A tryptophan on a strand of the target, an HU domain-containing protein from Bacteroidales, sat among phenylalanines and polar side chains at the site addressed by a three-helix, 92-residue minibinder. All structures and binding outcomes described here came from computation rather than measurement.

Target sequence: MAILIRAIQRANPRDKNAPKKWYAVQNSTGLVPETKVAELIADETTLNPSEALMSIRQLRKVIQRLMADGHSVKLGDWGTFSPSLNSRGKDKKEDLKATDINCVNINFQPGEELKAAMQKVDFVWIDKLVEGKTNTGGGSGESGSDRPEIE

Starting binder sequence: SNADERNARNDRENDEFVRTLTPLQAEAFLRTIEALKLIFVDDGMAEARARAGIADPGEVAEDLDFGRKLGASFDRQIAVIRRVIRELRAAQ

Co-folded model of the target and the binder:
């Protein structure tokens, strides 16, 4: 898995005479919506996109139901959903009452599988990827139009 | 409280983990957590179903309360990750 990166040049807004510097930034692809996630799942399974979407939504409801019953839900080594109590403290155990519970918090915490995946993310310069394409949209936009440099 | 202690532990764990990443890997992690929030927190479908007569209003209220609480957990993680990214970039 690789993150596309590109170079941008930025001036120092506090010193117009300072040399501009080049920085690496992620070539943003935007936020992937739930419906697109379902399409990707369908492409890799025997599910159609509607079935994949319903499975995502049903997983959410099942997690909610199990946690409402006081369970933690662990999805392998990927992540854990857990309830926790917010209560007032008491000096003695026998003074603690159910009315001392202020609320129930809901937590998600990443597991080791998700963390390891983030440590394996690679970076690819987008212009090196595009260099293999000599006759594409670059030709249509090269007549003076810049490429996606952001300031 | 136990919830406050868990939040502090999770915040510390997330802080420590993000510091093991490069800034670009940390951005990828941030986007991953943001995507998980979108997938697992229902912002309006329960209300839309209740308005269409498909879901009971009481179930809608429970779903929204659960989503708010889970969304707060994701938001806390997102805030930690963003803060650490800013600190790492400022130290460069």
């Amino acid at each position: 898995m690789a993150i596309l990166i590109r170079a941008i040049q930025r001036a120092n807004p506090r010193d117009k005479n300072a040399p501009k510097k080049w920085y690496a930034v992620q070539n943003s692809t935007g936020l992937v919506p739930e419906t697109k996630v379902a399409e990707l799942i369908a492409d890799e399974t025997t599910l159609n996109p509607s079935e994949a979407l319903m499975s995502i939504r049903q997983l959410r409801k099942v997690i909610q139901r199990l946690m409402a019953d006081g369970h933690s839900v662990k999805l392998g080594d990927w992540g854990t959903f857990s309830p926790s109590l917010n209560s007032r403290g008491k000096d003695k155990k026998e003074d603690l009452k159910a009315t001392d519970i202020n609320c129930v918090n809901i937590n998600f915490q990443p597991g080791e599988e998700l963390k390891a995946a983030m440590q394996k993310v690679d970076f690819v310069w987008i212009d090196k990827l595009v260099e293999g394409k000599t006759n594409t949209g670059g030709g249509s936009g090269e007549s003076g139009s810049d490429r996606p440099e952001i300031e | 409280s136990n919830a406050d202690e868990r939040n502090a532990r999770n915040d510390r764990e997330n802080d420590e983990f993000v510091r093991t990443l490069t800034p670009l890997q940390a951005e990828a992690f941030l986007r991953t957590i943001e995507a998980l929030k979108l997938i697992f927190v229902d912002d309006g479908m329960a209300e839309a179903r209740a308005r269409a007569g498909i879901a009971d209003p009481g179930e809608v209220a429970e779903d929204l309360d659960f989503g708010r609480k889970l969304g707060a957990s994701f938001d806390r993680q997102i805030a930690v990750i963003r803060r650490v990214i800013r600190e790492l970039r400022a130290a460069q």

Mutations always refer to the binder, and the target's residues are marked as such.

## Mutant 1: R6V

R6, in the binder's first helix, lay against target N107. Replacing it with valine was predicted to be helpful, and this mutant became the current lead. V6 rested on target S84 instead, and binder F17 gained contact with target M118, although binder N7 lost its hydrogen bond to target N107. A compact side chain may have let the helix settle better against the target's strands.

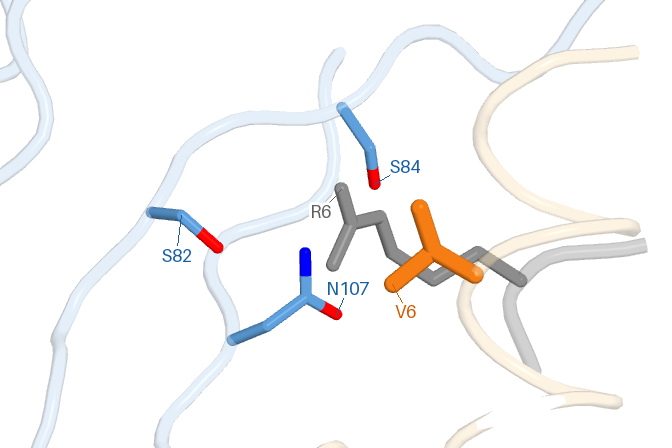
R6V beside target S82, S84 and N107, with the old side chain in gray, the new one in orange and target residues in blue. The close-ups each come from a single predicted structure, whose polar contacts are dashed; the text goes by what most predictions agree on, which may be fewer bonds.

## Mutant 2: F66V

F66, in the third helix, covered target Q64, M67 and I106. Predicted affinity decreased with valine here. V66 still met target Q64 and I106 but no longer reached M67, which suggests that this patch needed a larger hydrophobic group.

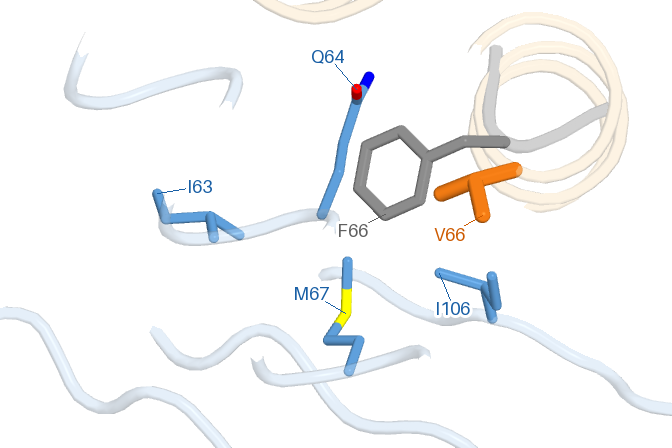
F66V with target I63, Q64, M67 and I106.

## Mutant 3: F17Q

The ring of F17, in the first helix, leaned on target K115, M118 and Q119. The glutamine mutant was predicted to bind much more weakly. Of those partners Q17 kept only K115, and binder Q25 lost a hydrogen bond to the backbone of target V121. A polar amide was probably a poor substitute for a ring covering methionine and the aliphatic stems of its neighbors.

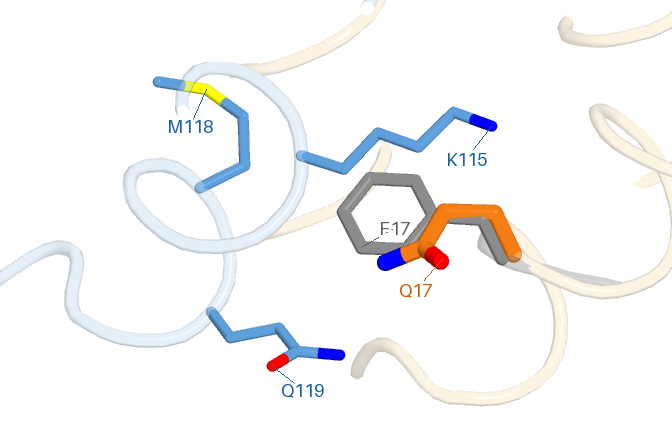
F17Q with target K115, M118 and Q119.

## Mutant 4: D43E and S73N

D43, in the second helix, had no consistent partner on the target. S73, in the third, touched target N107 and hydrogen-bonded to the backbone of target F108. The predicted effect of the pair was strongly positive, and both were carried into the current lead.

N73 kept the serine's contacts and added a hydrogen bond to target N107. E43 reached target E34 despite their shared negative charge. Elsewhere, binder E47 formed a salt bridge with target R60. The new polar interactions may have contributed, but neither mutation could be credited alone.

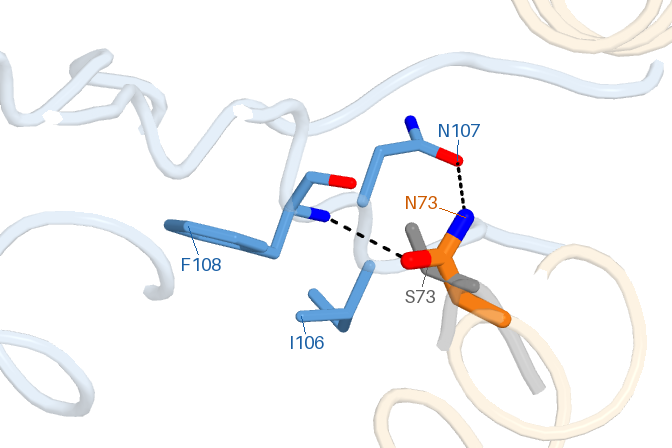
S73N with target I106, N107 and F108.

## Mutant 5: N10D, E13S and E43D

In the first helix, N10 hydrogen-bonded to target Q109, while E13 only grazed target Q109 and K115. E43 lay beside target E34. Together, these mutations were expected to hurt.

D10 stayed against target Q109 without the hydrogen bond, and S13 remained marginal. D43 formed a salt bridge with target R60, but binder E47 lost its own, and binder L38 and I39 lost contact with target L31 and E34, respectively. The new bridge was thus apparently an exchange that did not offset the other losses.

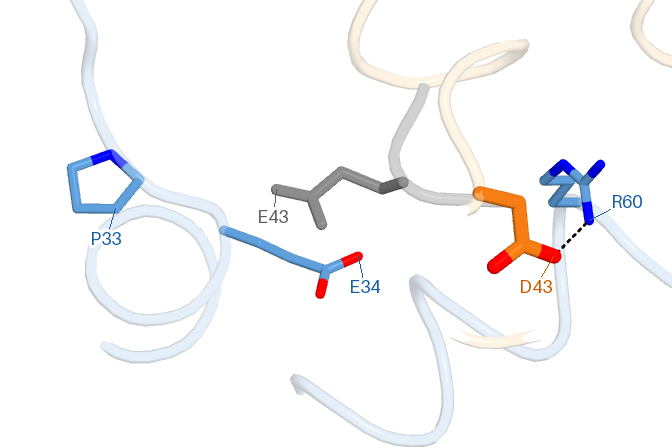
E43D with target P33, E34 and R60.

## Mutant 6: N2F, I39V and R89Q

N2, near the binder's N terminus, touched target S84 and hydrogen-bonded to the backbone of target L85. I39, in the second helix, contacted target E34 and bonded through its backbone to target R60. R89, late in the third helix, had no regular target partner. Predicted affinity decreased for this combination.

F2 kept target S84 but lost the hydrogen bond, V39 kept its backbone bond but fell short of target E34, and Q89 stayed off the interface. Either loss could have mattered.

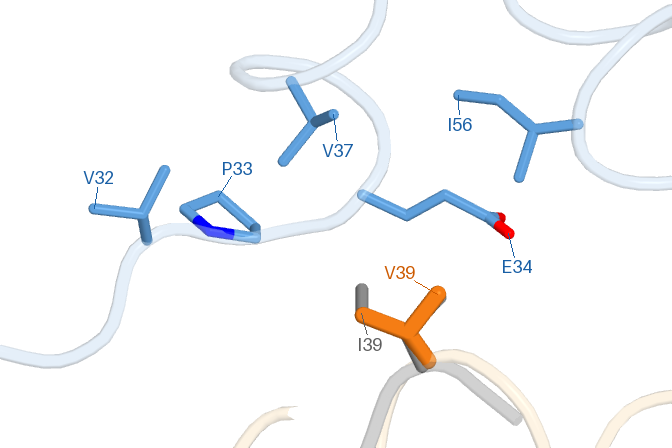
I39V with target V32, P33, E34, V37 and I56.

## Mutant 7: N10Q and A35S

N10 sat against target Q109 and hydrogen-bonded to it, while A35, in the second helix, brushed target L31. The pair was predicted to be very harmful. The mutant could not be placed reliably on the target, so its contacts offered no explanation. A longer amide might have fitted poorly, or serine might have destabilized the helix.

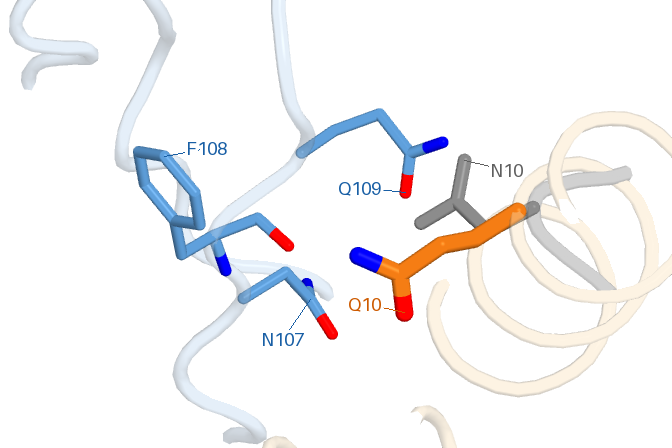
N10Q, overlaid on the earlier design's pose, with target N107, F108 and Q109.

## Mutant 8: N7Q, Q25K and N73S

N7, in the first helix, skimmed target N105 and N107. Q25, in the second, contacted target Q119 and F123 and hydrogen-bonded to the Q119 backbone. N73 bonded to target N107 and the F108 backbone. The combination was predicted to be harmless but no improvement, and the current lead was kept.

K25 reproduced the glutamine's contacts, plausibly because it also offers a long stem and a hydrogen-bond donor. Q7 had no lasting partner. S73 kept the backbone bond but lost the one to target N107, hinting that the latter was dispensable, unless the other mutations compensated.

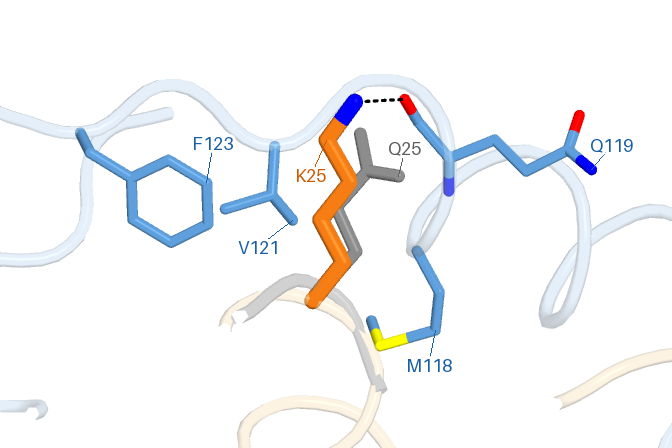
Q25K with target M118, Q119, V121 and F123.

## Mutant 9: F17N and F40N

F17 covered target K115, M118 and Q119, and F40, in the second helix, met target F81. With asparagine at both positions, predicted affinity decreased sharply. No trustworthy bound arrangement emerged. Removing the aromatic rings probably stripped away hydrophobic contact, consistent with F17Q, though the share due to F40N remained unknown.

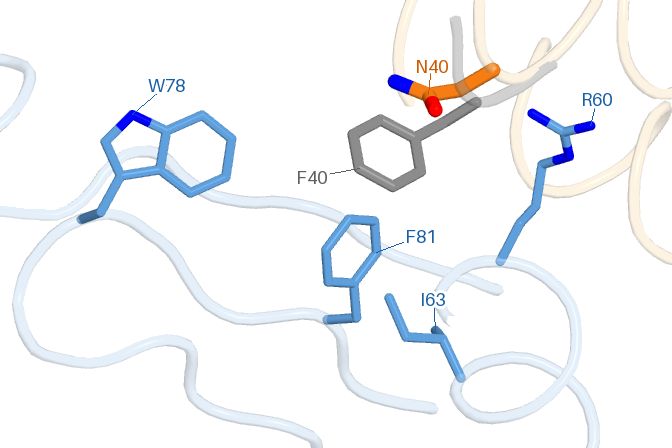
F40N, overlaid on the earlier design's pose, with target R60, I63, W78 and F81.

## Mutant 10: L24M and E43F

L24, early in the second helix, nestled against target A24, V25 and F123, and E43 adjoined target E34. The predicted effect was negative. M24 retained only target F123. F43 contacted target P33 and E34, while binder Q25 lost target F123 and binder I39 lost target E34. Removing the charge repulsion at position 43 apparently did not make up for the looser fit elsewhere.

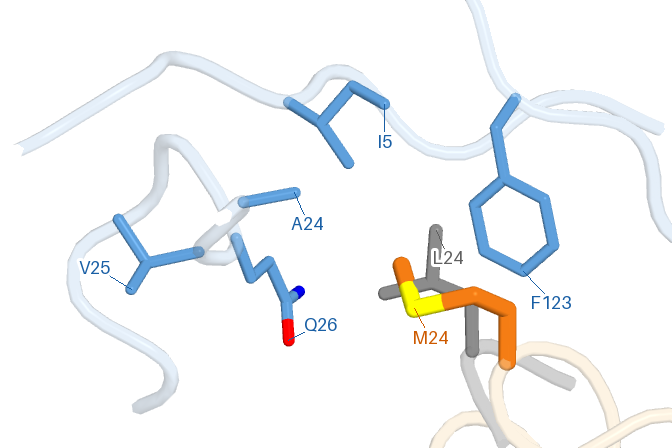
L24M with target I5, A24, V25, Q26 and F123.

## Mutant 11: N2F

N2 touched target S84 and hydrogen-bonded to the L85 backbone. Changed on its own to phenylalanine, it gave a mutant predicted to bind more weakly. The ring moved to target N86, S87, R88 and N102, while binder I39 and E43 lost contact with target E34. As in mutant 6, the hydrogen bond at position 2 was gone, and this polar surface probably offered a ring little in return.

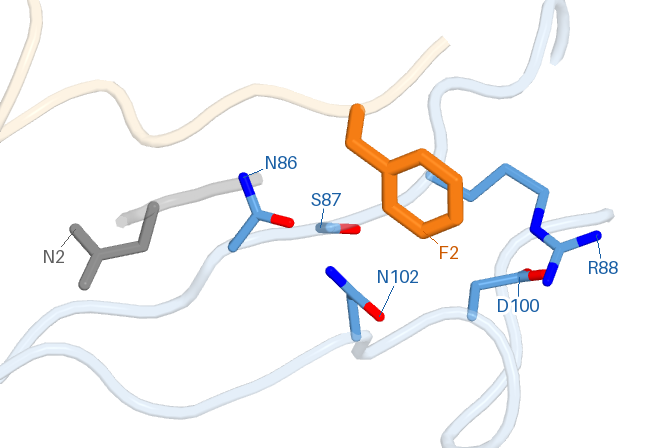
N2F with target N86, S87, R88, D100 and N102, the earlier binder overlaid on the new pose.

## Mutant 12: F17I and L21T

F17 spanned target K115, M118 and Q119, and L21, in the loop after the first helix, also touched target Q119. These mutations were expected to hurt badly. The model found no dependable placement for the mutant. Isoleucine may have lacked the ring's reach despite being hydrophobic, but L21T could also have been responsible.

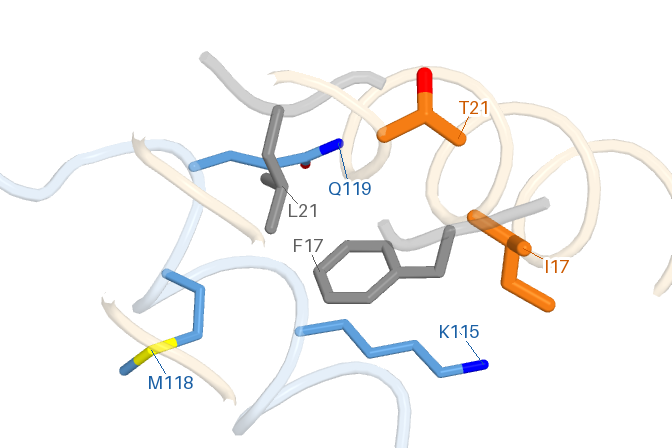
F17I and L21T, overlaid on the earlier design's pose, with target K115, M118 and Q119.

## Mutant 13: L36A

L36, in the second helix, fitted against target W78 and F108. Alanine here was predicted to be severely harmful. This single change left the binder's position on the target uncertain, most likely because a methyl group could not fill the space beside the aromatic rings.

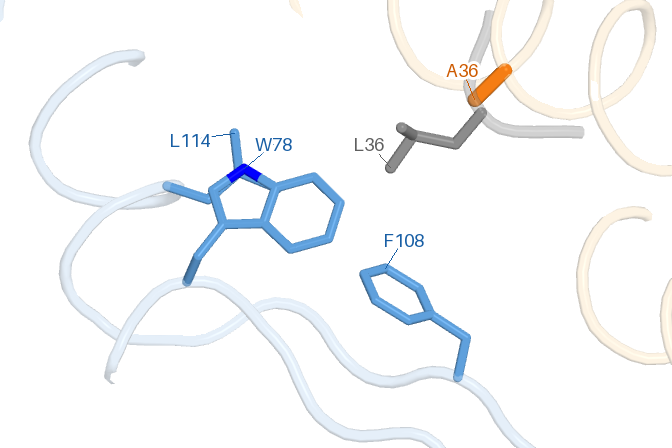
L36A, overlaid on the earlier design's pose, with target W78, F108 and L114.

## Mutant 14: L24I, E34A and F66L

L24 contacted target A24, V25 and F123. Binder E34, in the second helix, made only glancing contact with target L31, and F66 covered target Q64, M67 and I106. The predicted effect was strongly negative. No credible complex was obtained, leaving the cause unresolved. The earlier changes at positions 24 and 66 suggested that side-chain shape might matter at either.

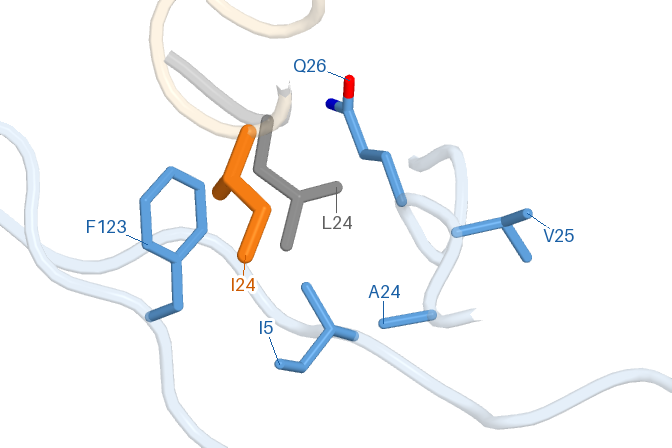
L24I, overlaid on the earlier design's pose, with target I5, A24, V25, Q26 and F123.

## Mutant 15: S1L, L38H and E47V

S1, at the N terminus, touched target N86. In the second helix, L38 rested on target L31, and E47 contacted target R57 and formed a salt bridge with target R60. The mutant was predicted to bind more tightly and became the current lead.

L1 had no persistent target contact, H38 stayed on target L31, and V47 kept target R57 without the salt bridge. Binder N2 and N10 lost their hydrogen bonds to the target, while the backbone of binder A3 and residue D4 gained bonds to target N86. This resettling of the N terminus may have helped, but the contacts did not single out a mutation.

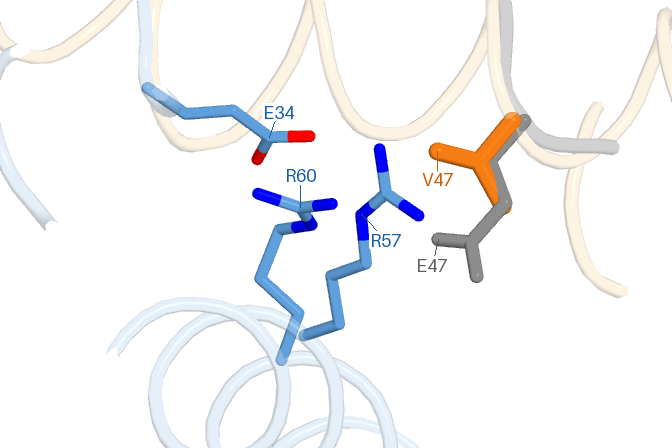
E47V with target E34, R57 and R60.

## The resulting design

Mutant 15 was the best design overall, carrying S1L, R6V, L38H, D43E, E47V and S73N. It had a confidently modelled interface and was predicted to bind much more tightly than the starting binder.

Final binder sequence: LNADEVNARNDRENDEFVRTLTPLQAEAFLRTIEALKHIFVDEGMAVARARAGIADPGEVAEDLDFGRKLGANFDRQIAVIRRVIRELRAAQ

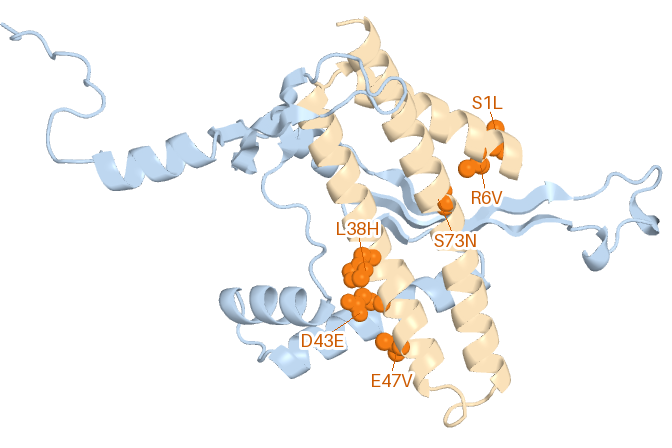
The final complex, with the target in pale blue, the binder in pale orange and side chains that differ from the start as orange spheres.

## What the target favored

The predictions favored large hydrophobic side chains on the target's nonpolar patches. Single mutations gave the clearest support for leucine at binder position 36 against target W78 and F108, phenylalanine at 17 against target M118, and phenylalanine at 66 reaching target M67. L24 near target F123 and F40 on target F81 also looked worth keeping, though they were changed only in combinations.

Along the target's strands, the predictions favored compact valine at binder position 6, asparagine over phenylalanine at 2, and a side chain at 73 able to hydrogen-bond to the target F108 backbone. E43 and N73 were favored as a pair, while a salt bridge to target R60 appeared optional. The main changes to avoid were shrinking the hydrophobic anchors, making them polar, or putting an aromatic ring at position 2.